Our target was a SnoaL-like domain-containing protein from the Asgard group of archaea, possibly just one domain of the full protein. The site brought together strands, a stretch of helix and several loops, mixing nonpolar patches with charged side chains.

This was the target sequence: MLTTNPKLIAEVKSFFEEFVAAYPKDDLDRYLNLFSQDENLVMFGTSHKWLGWEEYKTAPAEEKERLGEITLTYDWLKINTHESVAWIASEVKVQFKVGEEWRIIPARLTGVVKKFQDKWKIVQGHISVSG

We started from this 80-residue minibinder: DLIARLTERIARAFGVSPSDDTVFFHVYQAASDFAHRLGEAATRRLFEAAEGDDAALRRLAREIDPRLIPILERRRRENQ

Backbone model:
């Protein structure tokens, strides 16, 4: 049975706000530090898959190099918690720049975060864009 | 910008507007990845060889990422 824990929900919401704010920009370490840096990390991007930290650790820098700055905002966020684990869902808007033009697309985001020694980390993530 | 031009021409070769942000994103991301793997100079040569021929551009799109084909064909049908 899932129970509501307002303190944990607030913590995960704050973590999600940090994730959105840090989403690949100039300070890549800020973004990378939000992830569990071990072999069990799983990340699905819009057309890519990374199994484990060794595959994923260079991906944000490579994405920024290929696609430039990406800005992420969200329309809604649903958080569920159980003990030290939370799972989230959101509809987000992905804004990316091509030359001097910004384009905005809707995307769906889900993720699982886990609390290690009082810090939340992403252990699984998925973002998809409709075709 | 090579990748932006390639993206526009591929979209047009499938009868899809390059102003469709979702289609543009899919093709642009795939073309960017392709150019990263192959190299920008080689990608440019492939684009220049295909640029005047819609059938060649459609074949190039398949070489870039075959997952683009159903996306582009579905969007064309929806817009026609």

Every structure and outcome here came from computer prediction, and none from measurement at the bench.

The binder's second helix made most of the starting contacts, with help from the preceding loop and the fifth helix. Each mutant was built on the best design up to that point, the working design, and compared with it.

We began with aspartate in place of Phe24 and asparagine in place of Phe25, which in silico lowered affinity sharply. Phe24 had rested against the target's Val98 and Arg103, and Phe25 against its Thr46, Phe96, Ile105 and Val129. The mutant could not be placed reliably. Small polar groups probably covered this largely greasy surface poorly, though we could not divide the blame.

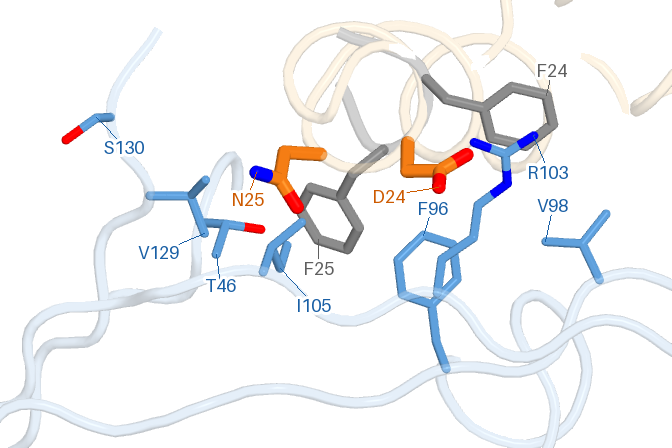
Aspartate 24 and asparagine 25, overlaid on the earlier pose near target Phe96, Val98, Arg103 and Ile105, with old side chains gray, new ones orange and target residues blue. In every panel, a dashed line is a polar contact in that particular model; a bond that most other predictions lack is treated as absent in the text.

What phenylalanine in place of both Ala4 and His26 did to predicted binding was weaken it. Ala4, in the first helix, had only grazed the target's Val98. His26 had leaned on its Val129 and hydrogen-bonded to the Ser130 backbone, something phenylalanine's ring cannot do. With no dependable model of the complex, that loss and crowding at position 4 both remained possible causes.

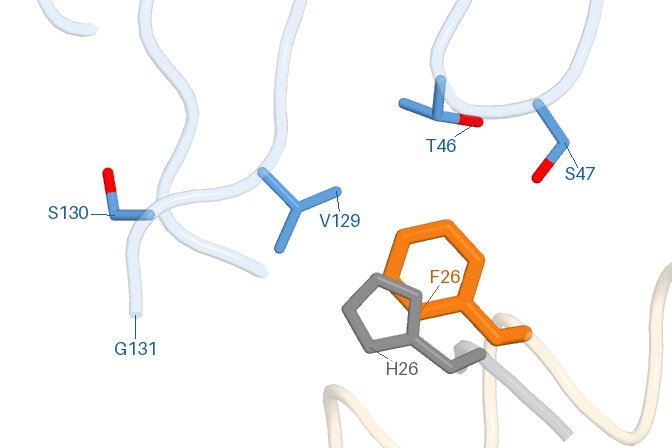
Phenylalanine in place of His26, near target Val129 and Ser130.

With alanine in place of Asp21 and methionine in place of Ile71, modelled binding deteriorated. Asp21 had formed a salt bridge with the target's Arg103, while Ile71, in the fifth helix, had touched its Gly131. Alanine cannot pair with a charge, a plausible cost, but the mutant's position was uncertain and methionine may have contributed.

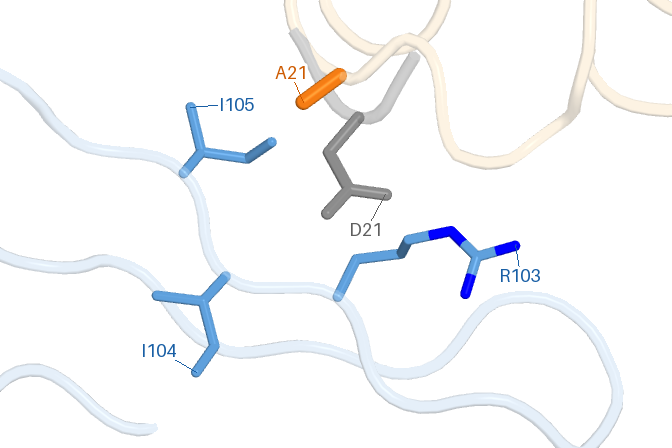
Alanine in place of Asp21, near target Arg103.

In silico, phenylalanine in place of Gln29 lowered affinity. The glutamine had hydrogen-bonded to Thr46 and Ser47 in a target loop and lain against His48. The ring settled against the target's Leu67 and Phe96 instead. Apparently the new nonpolar contact did not repay the lost hydrogen bonds.

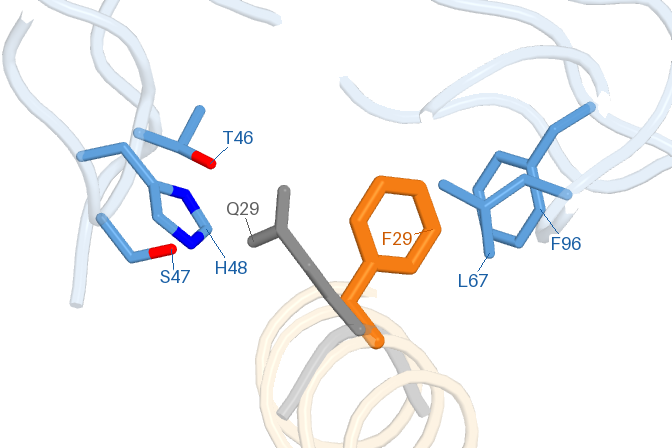
Phenylalanine in place of Gln29, among target Thr46, Ser47, His48, Leu67 and Phe96.

What glutamate in place of Phe24 did to predicted binding was weaken it greatly. The ring had lain on the target's Val98 and Arg103, and no trustworthy arrangement emerged without it. A nearby arginine can seem to invite an acid, but this spot probably needed nonpolar cover for the valine and the arginine's hydrocarbon stem.

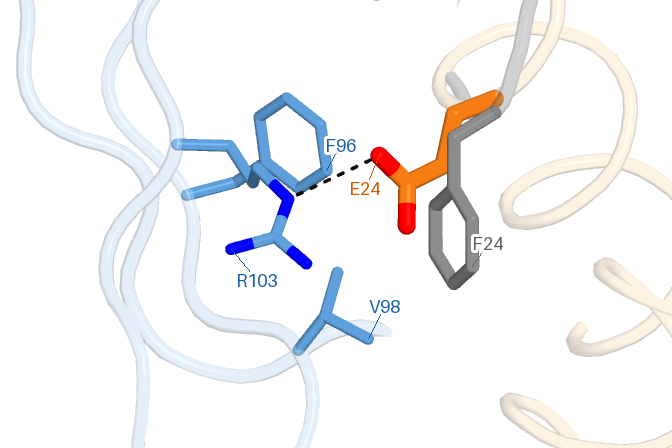
Glutamate in place of Phe24, near target Phe96, Val98 and Arg103.

Then came tryptophan in place of Phe24 with glutamine in place of the binder's Arg67: modelled binding deteriorated badly. Again the complex was unresolved. Tryptophan may have been too bulky beside the target's Val98 and Arg103, but the pair also removed the arginine that had hydrogen-bonded to the target's Ser47 backbone.

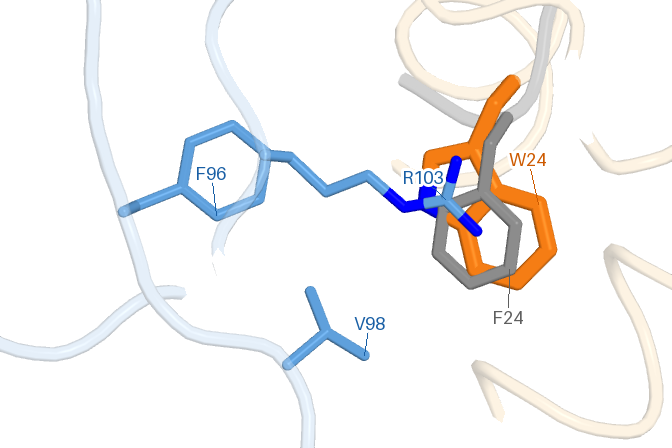
Tryptophan in place of Phe24, near target Phe96, Val98 and Arg103.

In silico, leucine in place of both Gln29 and Asp33 cut affinity steeply. Besides Gln29's bonds to the target's Thr46 and Ser47, Asp33 had supplied a hydrogen bond to its His48 and a salt bridge to its Arg66. Leucine can make none of these, which likely explains why no convincing complex appeared.

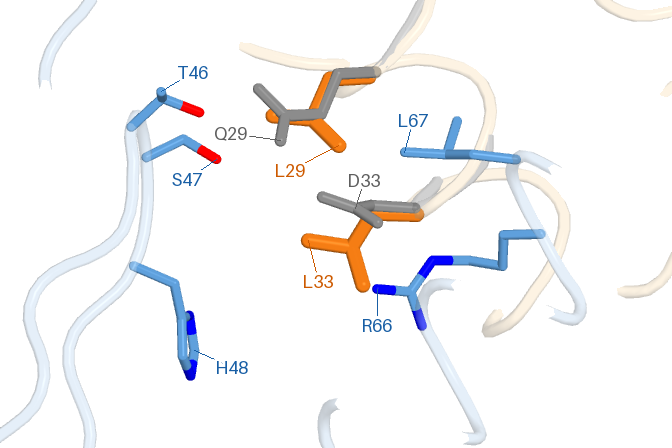
Leucine in place of Gln29 and Asp33, near target Thr46, Ser47, His48 and Arg66.

What aspartate in place of Ser19 did to predicted binding was leave it essentially as it was. Old and new side chains in this binder loop merely brushed the target's Arg103, so the added charge seemed to find no partner. We kept the serine.

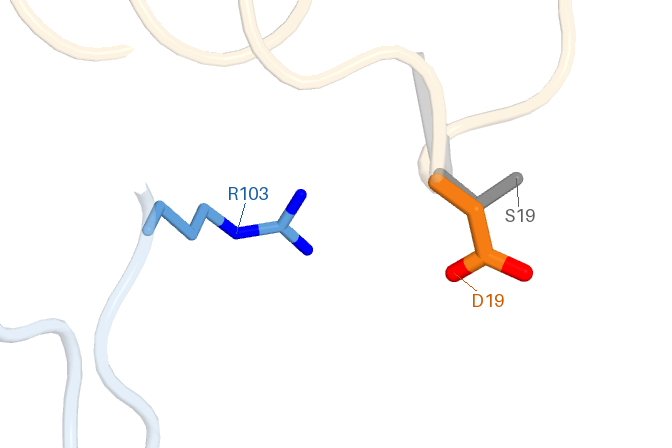
Aspartate in place of Ser19, near target Arg103.

With isoleucine in place of Phe24, modelled binding improved greatly, and this became the working design. Isoleucine met the same target residues, Val98 and Arg103. Elsewhere, the binder's Ala4 now nestled against Val98, while its Arg67 lost the bond to the target's Ser47 backbone. A compact, branched side chain may have let the binder seat more closely.

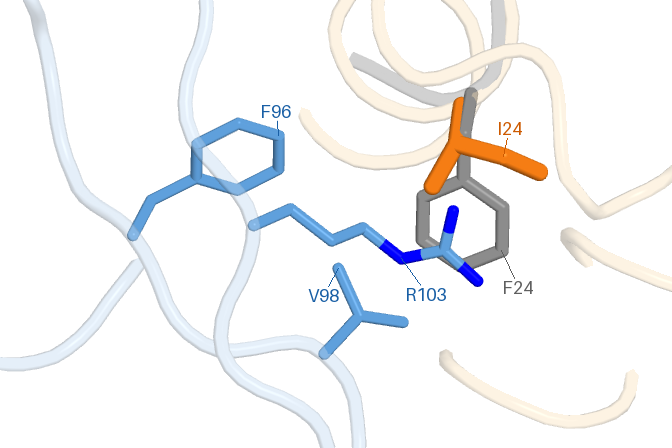
Isoleucine in place of Phe24, near target Phe96, Val98 and Arg103.

In silico, isoleucine in place of Pro18 together with phenylalanine in place of Ser32 reduced affinity. Position 18 kept its backbone hydrogen bond to the target's Arg103, and the new ring touched the target's Glu65 as well as Arg66. The binder's Tyr28 and Gln29 gained hydrogen bonds to Arg66, but Gln29 let go of Ser47, and His36 lost its contact with Arg66. That reshuffling may have cost more than it gained, though neither substitution was tested alone.

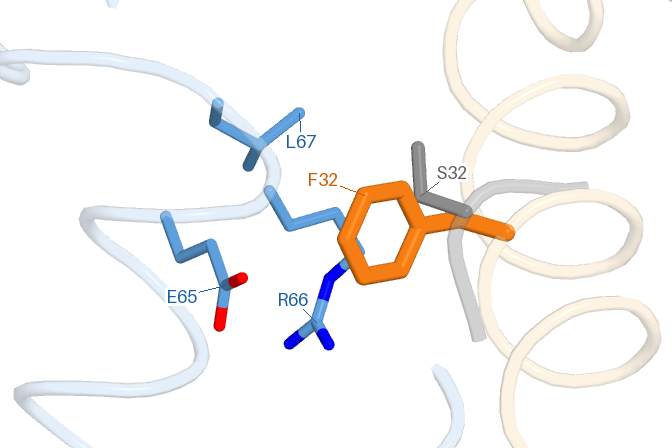
Phenylalanine in place of Ser32, near target Glu65, Arg66 and Leu67.

What glutamate in place of Thr22 and asparagine in place of His26 did to predicted binding was weaken it. Threonine had hardly reached the target, whereas glutamate lay against its Ile105. Asparagine preserved the hydrogen bond to the target's Ser130 backbone but gave up the contact with Val129. Either that loss or a charge beside a nonpolar residue could have been responsible.

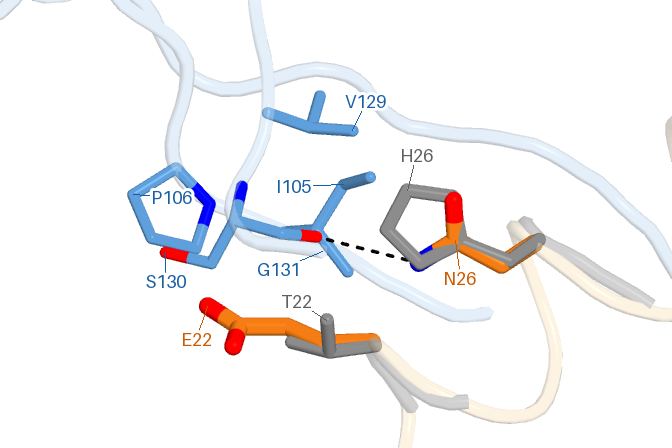
Glutamate in place of Thr22 and asparagine in place of His26, near target Ile105, Val129 and Ser130.

Next was threonine in place of Pro18 with phenylalanine in place of Tyr28: modelled binding improved, and both joined Ile24 in the working design. Position 18 still bonded through its backbone to the target's Arg103, and the ring at 28 still lay on its Leu67 and Val98. Those unchanged contacts did not explain the gain. Shedding a hydroxyl might suit such nonpolar neighbours, but the threonine could equally deserve credit.

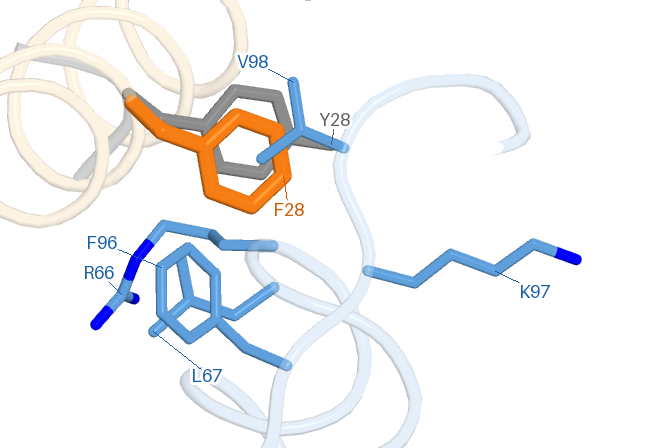
Phenylalanine in place of Tyr28, near target Leu67 and Val98.

In silico, aspartate in place of Ala4 with histidine in place of Phe25 lowered affinity drastically, leaving no credible placement. Ala4 had been against the target's Val98, and Phe25 against its Thr46, Phe96, Ile105 and Val129. Both substitutions brought polarity to mostly hydrophobic surfaces, so either could have done the damage.

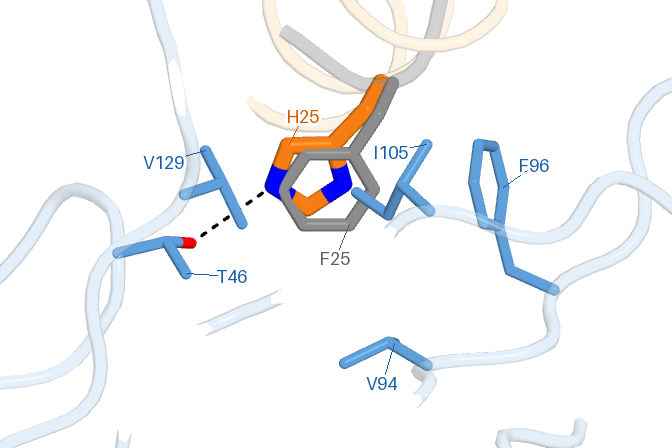
Histidine in place of Phe25, near target Thr46, Phe96, Ile105 and Val129.

What leucine in place of Ile24 did to predicted binding was weaken it. Leucine kept the contact with the target's Arg103 but no longer reached Val98. Since these side chains are isomers, the difference probably lay in shape, with isoleucine branching closer to the backbone.

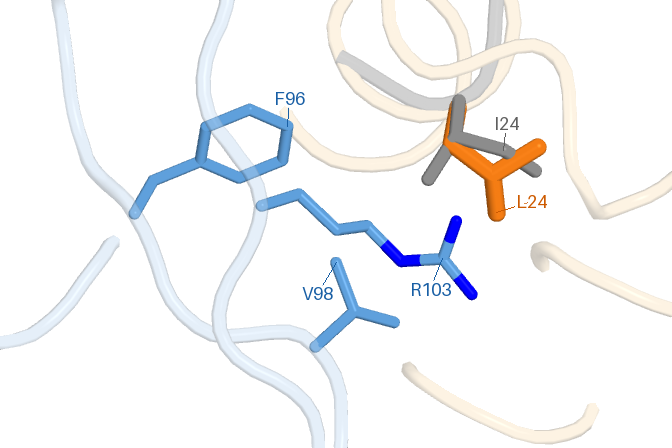
Leucine in place of Ile24, near target Phe96, Val98 and Arg103.

With tyrosine in place of Glu8, modelled binding held steady. This first-helix glutamate had sat near the like charge of the target's Glu101. Tyrosine removed that pairing, lay against Val98, and hydrogen-bonded to the Val98 backbone, Glu101 and Arg103. The contacts gave no clue why this brought no gain, and Glu8 stayed.

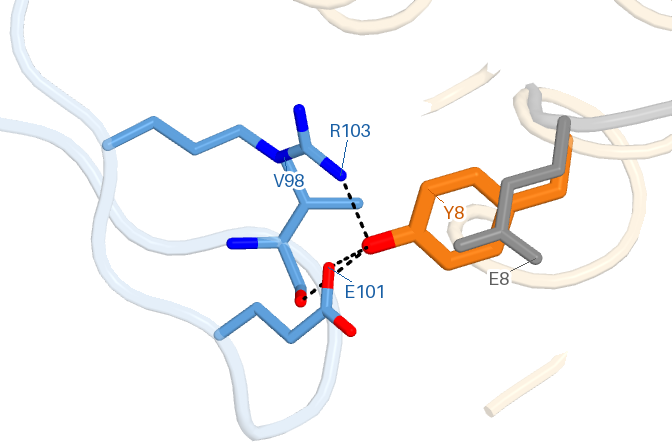
Tyrosine in place of Glu8, near target Val98, Glu101 and Arg103.

In silico, phenylalanine in place of Ile24, restoring the original residue, lowered affinity substantially. The ring touched the target's Phe96 as well as Val98 and Arg103, and the binder's Asp21 gained a hydrogen bond to the Ile104 backbone. But Ala4 came away from Val98, mirroring the earlier swap and suggesting that fit mattered more than added contacts.

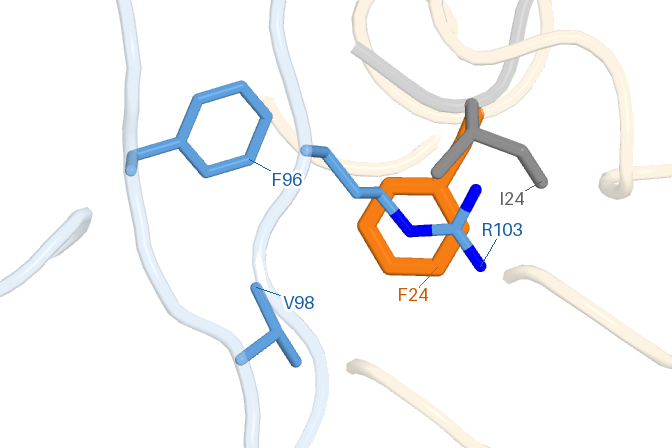
Phenylalanine in place of Ile24, near target Phe96, Val98 and Arg103.

The best design overall therefore carried threonine in place of Pro18, isoleucine in place of Phe24 and phenylalanine in place of Tyr28. It was predicted to bind far better than the start, with a confidently modelled interface.

This was its sequence: DLIARLTERIARAFGVSTSDDTVIFHVFQAASDFAHRLGEAATRRLFEAAEGDDAALRRLAREIDPRLIPILERRRRENQ

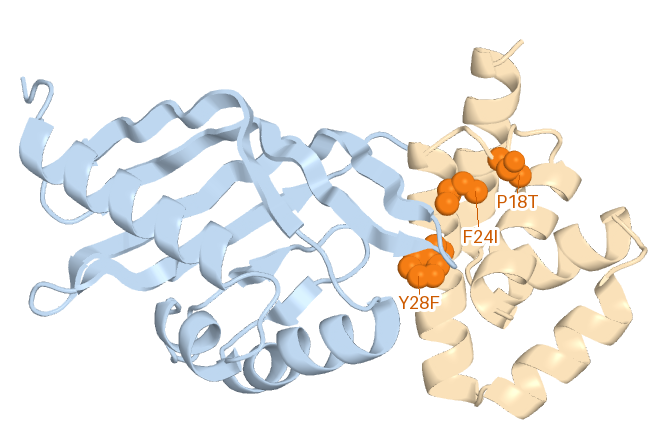
The whole final complex, with the target pale blue, the binder pale orange and side chains that differ from the start shown as orange spheres.

So what did this target want from a binder? The predictions favored a well-fitted nonpolar core: isoleucine at binder position 24 against the target's Val98 and Arg103, Phe25 over its Phe96, Ile105 and Val129, Phe28 on its Leu67 and Val98, and little Ala4 beside Val98. Around that core they favored polar partners: Asp21 for the target's Arg103, His26 for its Val129 and Ser130 backbone, Gln29 for Thr46 and Ser47, and Asp33 for His48 and Arg66. Only positions 24 and 29 among these were varied alone, so the rest was less certain.

The predictions argued against charge, aromatic bulk or even leucine at 24, against polar residues at 25, and against trading the hydrogen bonds at 29 and 33 for grease. Extra contacts did not in themselves improve predicted binding; matching the shape and chemistry of each patch appeared to matter more.